# Designing a minibinder against a Portnoybacteria response regulator domain

The site on this response regulatory domain-containing protein from Candidatus Portnoybacteria poses a problem of mixed chemistry. Acidic side chains lie beside exposed hydrophobic patches, with polar side chains and backbone groups along the edges. A binder has to cover the oily surface without stranding the polar groups that it displaces from water.

Target sequence: MIKILFVEDEPNHIEIYRTKLMQEGFDFVAAKTGEEAIPMIKVEKPDLILLDILLPGEKNGIDVLIKLKEDSTTKNIPIIVFTNFDEKEFREQASDLGANDFVLKSNVTPGQMVKKIREALGQKAEK

Starting binder, 91 residues: GRRERIRRRIEIYFLAKRIERIAMDYLKENKGIDFIPDEEYEFRMRALRRIRRDLRIEENFEKWAPMSDEELAKVIEKLVDKYYEEYIRRQ

Modelled complex:
């Protein structure tokens, strides 16, 4: 079963995507902080990561992205930045670090987001 | 300068997240919306945009940010009741 890790601190949004992704046949885990996300990725070994930029605590989503891309065991996991914080500097940084997509939460429904997830998983399979 | 502009945008972002949580909790607990159907999620998207516009959260940041969640909820719940009533009428 394909496993999605959602790095998101807002509980309502976590439950929306937990329910939707499980309905679509995905396994689902969530981390609420950047600090939680790193060890959880090592244990859960997700097939794709949805990553918010602005997270509570000391590690934001860019910090998580850097860590994942410098580790050979995690650098090939597809990462979609999934956020409402659309600042040009962070969008460019995410792209330069190798994020697979940058998606605004305000621009997609859960159904549309499922399509983007399947696209990113398909791109990994072709590489 | 640039650092101060980005800091303020981050602060506004977190205020918007407080507002979102309050609105969504209220709709779930009091109107039975779970936001899973795309139609309900689209209502959420419209409602959150309207709250930001109606409260003018960027221009009035200093008014809203110091409020407790309980005080802010009273304001948000009134707006959300109005938006939900409009939404139901069109169903």
């Amino acid at each position: 079963m394909i496993k999605i890790l959602f790095v998101e601190d807002e509980p309502n949004h976590i439950e929306i995507y937990r329910t939707k992704l499980m309905q679509e046949g995905f396994d689902f885990v969530a981390a609420k902080t950047g600090e939680e996300a790193i060890p959880m990725i090592k244990v859960e070994k997700p097939d794709l990561i949805l990553l918010d930029i602005l997270l509570p605590g000391e590690k934001n989503g860019i910090d998580v992205l850097i860590k994942l891309k410098e580790d050979s065991t995690t650098k090939n996991i597809p990462i979609i930045v999934f956020t409402n914080f659309d600042e040009k500097e962070f969008r460019e940084q995410a792209s330069d670090l190798g994020a697979n997509d940058f998606v605004l939460k305000s621009n997609v429904t859960p159904g549309q987001m499922v399509k983007k997830i399947r696209e990113a998983l398909g791109q990994k399979a072709e590489k | 300068g640039r650092r101060e502009r980005i800091r303020r945008r981050i602060e506004i972002y977190f205020l918007a997240k407080r507002i979102e949580r309050i609105a969504m909790d209220y709709l779930k607990e009091n109107k039975g919306i779970d936001f899973i159907p795309d139609e309900e999620y689209e209502f959420r998207m419209r409602a959150l945009r309207r709250i930001r516009r109606d409260l003018r959260i960027e221009e009035n940041f200093e008014k809203w940010a110091p409020m407790s969640d309980e005080e802010l909820a009273k304001v948000i719940e009134k707006l959300v009741d109005k938006y939900y009533e409009e939404y139901i009428r069109r169903q």

All structures and binding effects described here were computational predictions, not measurements.

In the starting model, binder helix 1 laid I10, Y13 and F14 against the patch around the target's L54 and F85. Binder R9 and K17 paired with the target's E87 and D9, while binder M24, D25 and K28 gathered around the target's N12. A binder loop covered the target's I16, and helix 2 ran along target residues S106 to G111.

Every substitution below was in the binder. Each round was built on and compared with the template, meaning the best design up to that point.

## Aromatic and charged contacts on the helices

Round 1 made Y41F. The binder's tyrosine had hydrogen-bonded to the target's H13 and packed against it, as well as against I16, T109 and P110. The substitution was predicted to preserve affinity, and the template was unchanged. Phenylalanine kept the packing on all but the target's H13, which found new partners in binder E20 and M24. Binder Y13 and D38 each lost a hydrogen bond. The hydroxyl at position 41 appeared dispensable, perhaps because other residues could satisfy the histidine.

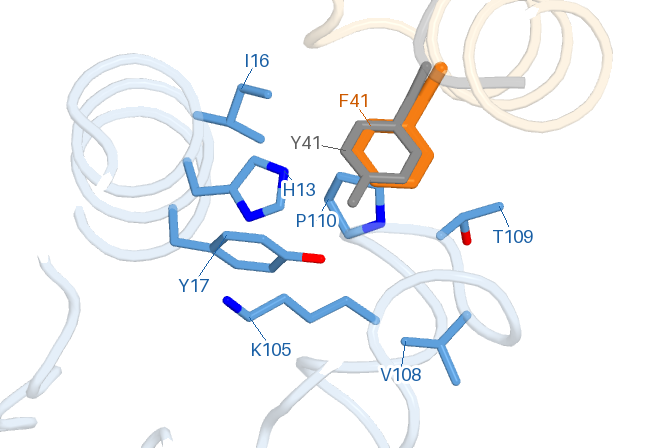
Y41F near the target's H13, I16, T109 and P110, with the old side chain in gray, the new one in orange and target residues in blue. Here and below, any dashes link polar atoms that lie close in one sampled model; the text goes by what most predictions agree on, which may be fewer bonds.

Round 2 combined R9N+Y13I+I36H. Binder R9 had formed a salt bridge with the target's E87, Y13 had hydrogen-bonded to its D52 while resting on L54, N84 and F85, and I36 had lain against its I16 and T19. The variant was probably a far worse binder and was dropped. It could not be placed reliably on the target. Losing a charge, an aromatic ring and a nonpolar loop contact could each have hurt, but their effects could not be separated.

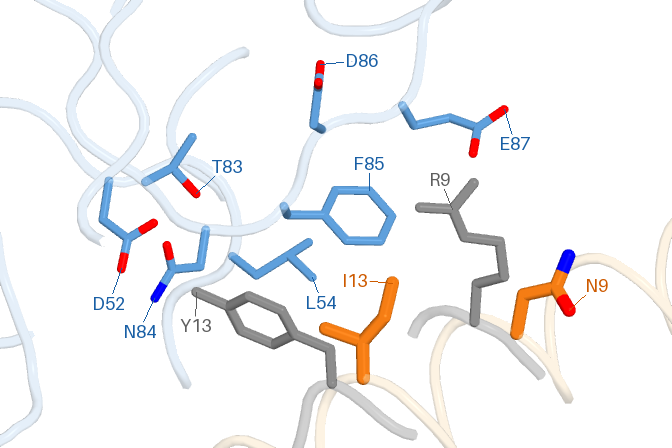
Y13I+R9N laid onto the template's pose, near the target's D52, L54, N84, F85 and E87.

Round 3 made R21N, where the arginine had only grazed the target's E10 and N12. The variant performed on par with the template in the prediction and was not adopted. Asparagine packed against the target's E10. Binder K17 gained salt bridges to the target's E8 and D52 but also approached its positively charged K105, which may have offset the attraction.

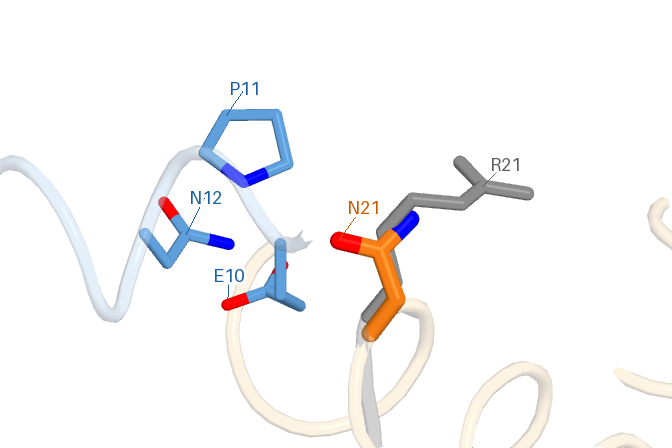
R21N beside the target's E10, P11 and N12.

Round 4 combined I6V+Y41D+E42D. Binder I6 had made marginal contact with the target's E87 and E89, Y41 had spanned its H13, I16, T109 and P110, and E42 had leaned on its T109. Modeling suggested that binding loosened greatly, so the template stayed. No dependable complex emerged. A carboxylate facing the target's I16 and P110 would be costly to strip of water, and aspartate also favors helices poorly. Both were plausible causes, although no substitution was isolated.

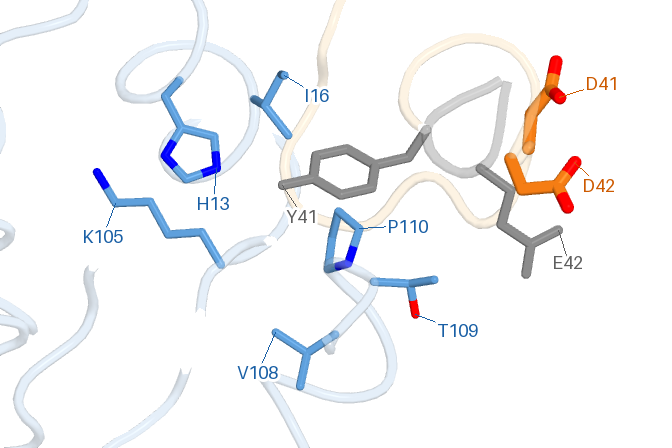
Y41D+E42D laid onto the template's pose, near the target's H13, I16, T109 and P110.

Round 5 made D38N. The aspartate had packed against the target's T109 and hydrogen-bonded to both that residue and the backbone of G111. The substitution was predicted to reduce affinity sharply and was discarded. The model no longer settled on a binding position. Asparagine is almost the same size, so the likely loss was the carboxylate, a charged acceptor well suited to a threonine hydroxyl and a backbone NH.

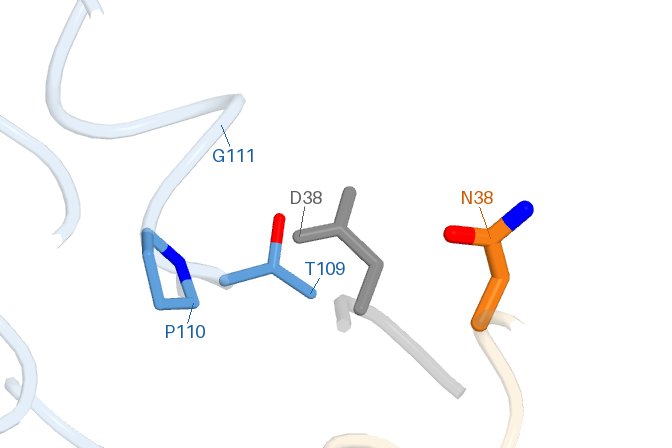
D38N laid onto the template's pose, near the target's T109, P110 and G111.

Round 6 combined R9K+Y41A+R44L. Binder R9 had paired with the target's E87, Y41 had covered its H13, I16, T109 and P110, and R44 had brushed its H13. This was probably a better binder, and it became the template. Lysine kept the salt bridge, alanine touched only the target's P110, and leucine just reached its I16. Binder K17 gained salt bridges to the target's E8 and D52, and M24 packed on its H13. Binder E20 no longer sat close to the like-charged target E10, while D38 lost its hold on T109. Removing bulk may have let the helices seat differently. No single substitution could be credited, but a ring at position 41 was evidently unnecessary in this combination.

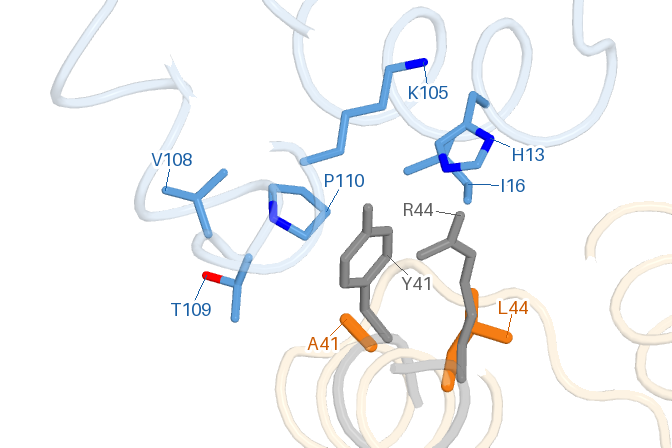
Y41A+R44L near the target's H13, I16, T109 and P110.

Round 7 combined K9R+E20Q+M24S. Binder K9 had paired with the target's E87, E20 had lightly touched its H13 and N84, and M24 had packed on its N12 and H13. The variant performed worse than the template in the prediction and was set aside. Arginine kept the salt bridge, glutamine hydrogen-bonded to the target's E10, and serine bonded to its N12 but did not reach H13. Binder D38 also regained its bonds to the target's T109 and G111. Lost methionine packing may have outweighed the new hydrogen bonds, though the other substitutions could have contributed.

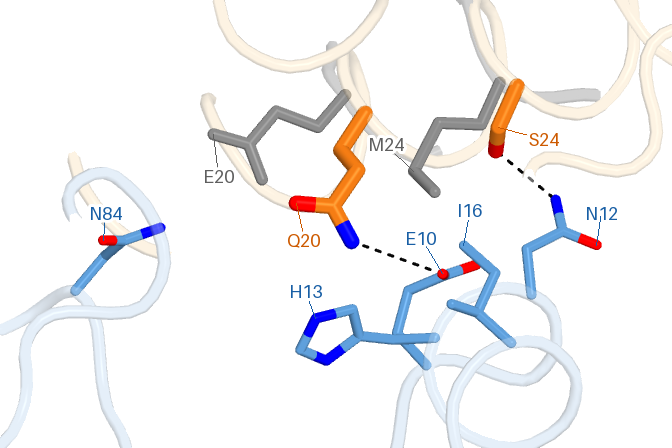
M24S+E20Q near the target's E10, N12 and H13.

## The loop and its flanking helices

Round 8 made I36A, at a loop residue that had rested on the target's I16 and T19. The modeled complex suggested looser binding, and isoleucine was retained. Alanine only skimmed the target's T19 and Q23. Binder E42 gained contact with the target's T109, while M45 lost contact with its N107. A methyl group was probably too short to shield the hydrophobic surface of the target's I16.

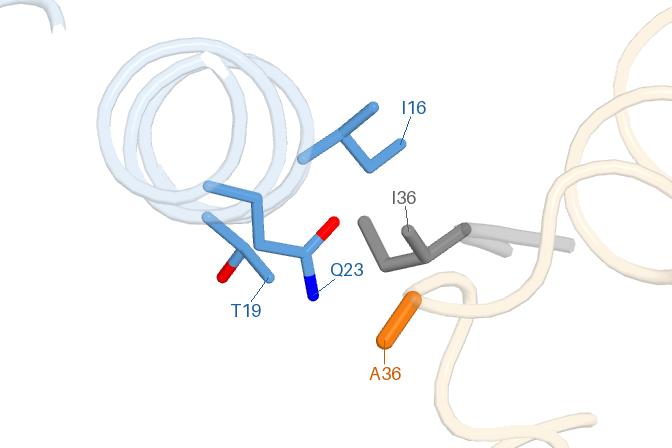
I36A near the target's I16, T19 and Q23.

Round 9 made R53K, at a helix 2 position with no consistent target contact. The substitution was predicted to enhance affinity and was carried forward. Lysine made no steady contact either. Binder E20 now hydrogen-bonded to and packed on the target's H13, while binder K17 gave up its salt bridges to the target's E8 and D52 and lay against E10. Any effect was presumably indirect, since the contacts at position 53 did not explain it.

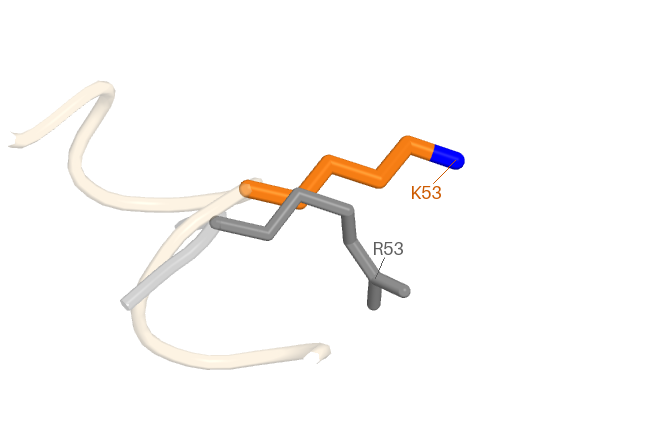
R53K, with no target residue close enough to be drawn.

Round 10 combined E20Q+K28D+D38F. Binder E20 had hydrogen-bonded to the target's H13, K28 to its N12, and D38 to its T109 and G111 backbone. The result was probably a much worse binder and was not kept. Its placement on the target was uncertain. Phenylalanine could not replace the hydrogen bonds of D38, which fitted the sensitivity seen with D38N, but the other substitutions also altered polar contacts and may have shared the blame.

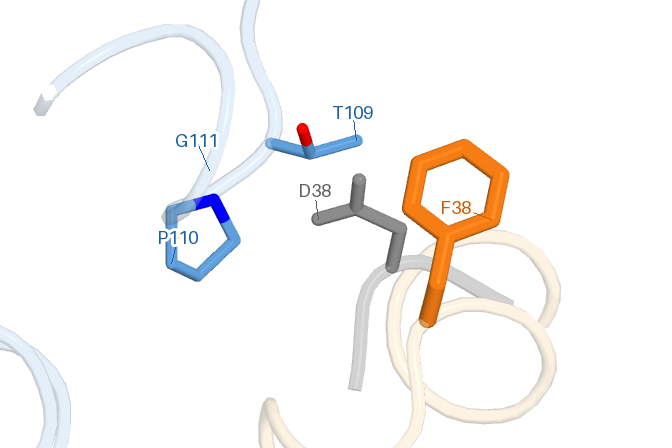
D38F laid onto the template's pose, near the target's T109, P110 and G111.

Round 11 made F35H, where the ring had packed against the target's I16. In the prediction, the variant performed far below the template, which stayed in place. Histidine still touched the target's I16, but binder E20 lost contact with the target's H13 and binder K28 lost its bond to N12. A polar ring probably made a poor cover for isoleucine and may have unsettled the neighboring end of helix 1.

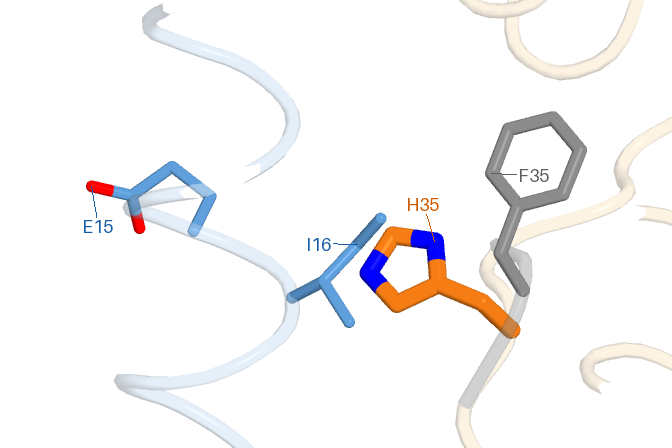
F35H beside the target's E15 and I16.

## Helix 2 and the target's S106 to V108 segment

Round 12 made M45Q. The methionine had packed against the target's S106. The model suggested tighter binding, and this variant became the template. Glutamine kept that packing and added a hydrogen bond to the backbone of the target's V108. With a similar reach and an amide at its tip, it probably suited this polar edge better than methionine.

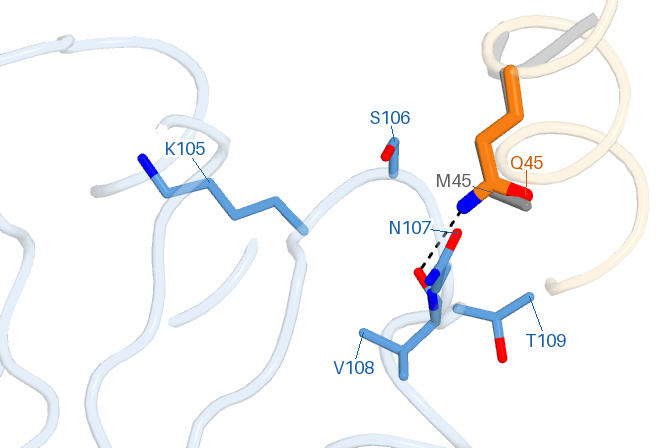
M45Q near the target's S106, N107 and V108.

## The contacts around the target's I16 and N12

Round 13 made I36A on the current template, where the isoleucine had lain against the target's I16, T19 and K20. The substitution was predicted to reduce affinity severely and was rejected. This time no reliable binding geometry remained. The direction matched round 8, and the larger penalty suggested that this template depended more heavily on the loop's packing.

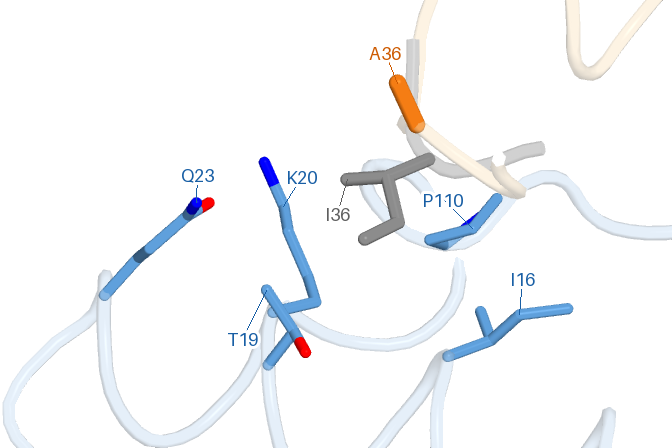
I36A laid onto the template's pose, near the target's I16, T19 and K20.

Round 14 made F35L, replacing the ring that had covered the target's I16. This was probably neutral for binding, and the template was unchanged. Leucine maintained the contact. Binder A41 gained packing on the target's P110, and binder E20 lost its packing on H13. Taken with F35H, this suggested that hydrophobicity mattered more than aromaticity at position 35.

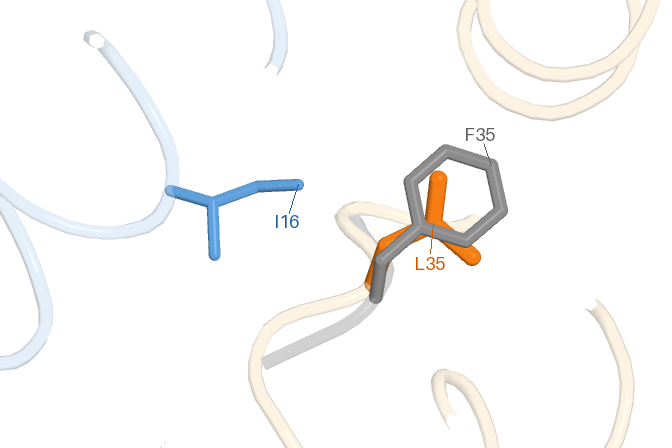
F35L beside the target's I16.

Round 15 made D25N, where the aspartate had hydrogen-bonded to the target's N12. The variant's predicted performance matched the template's, and it was not adopted. Asparagine kept the bond. Unlike position 38, this position seemed to need no charge, perhaps because its partner was an amide that could pair with either side chain.

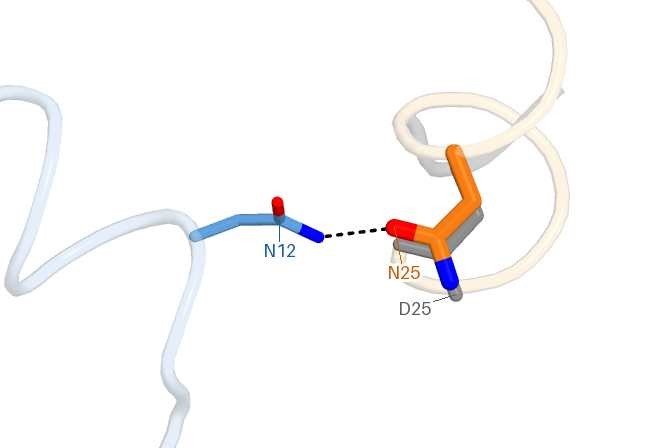
D25N beside the target's N12.

Round 16 combined D25N+F35L+S68T. Binder D25 had bonded to the target's N12, F35 had packed on its I16, and S68 had made no lasting target contact. The modeled complex suggested essentially unchanged binding, so the template stood. Asparagine and leucine kept their respective contacts, and threonine made no steady contact. The substitutions tolerated singly thus appeared tolerable together.

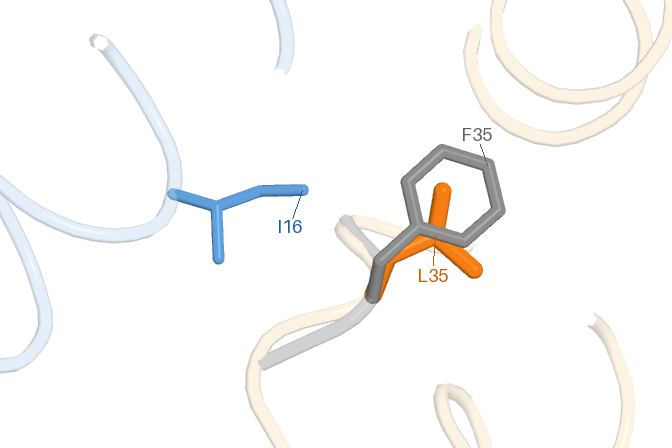
F35L beside the target's I16 in the combined variant.

## The complete interface

The best design was the one from round 12, carrying R9K+Y41A+R44L+M45Q+R53K. It was predicted to bind far better than the starting design, and its interface was modeled with confidence.

Final binder: GRRERIRRKIEIYFLAKRIERIAMDYLKENKGIDFIPDEEAEFLQRALRRIRKDLRIEENFEKWAPMSDEELAKVIEKLVDKYYEEYIRRQ

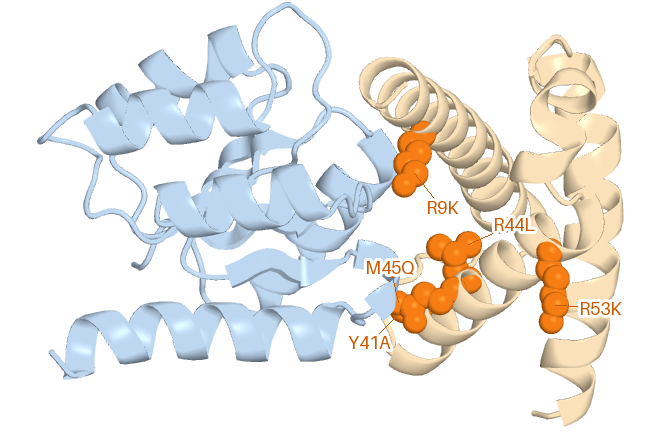
The whole final complex, with the target in pale blue, the binder in pale orange and the side chains that differ from the start as orange spheres.

## What this target wants from a binder

The predictions favored substantial hydrophobic side chains over the target's I16: phenylalanine or leucine at binder position 35 and isoleucine at 36. On helix 2 they favored aspartate at 38, facing the target's T109, and glutamine at 45, reaching its V108 backbone. Alanine sufficed at 41 in the company of K9 and L44. Lysine was preferred to arginine at 53 for reasons that remained unclear.

On helix 1, the final model kept I10, Y13 and F14 on the target's L54 and F85 patch, although none was tested alone. Positive residues at binder positions 2, 9, 17 and 21 met the target's E89, E87, D9 and E10, respectively, with asparagine also tolerated at 21. Binder E20 engaged the target's H13, and M24, D25 and K28 surrounded its N12, with asparagine serving equally well at 25.

The clearest things to avoid, by these predictions, were a polar ring at 35, a shortened side chain at 36 and loss of the carboxylate at 38. Aspartate at 41 and serine at 24 were suspect, but only on evidence from combined substitutions. Extra hydrogen bonds and salt bridges did not by themselves signal better predicted binding, so the favored approach was to preserve the hydrophobic cover and match each polar group to its particular partner.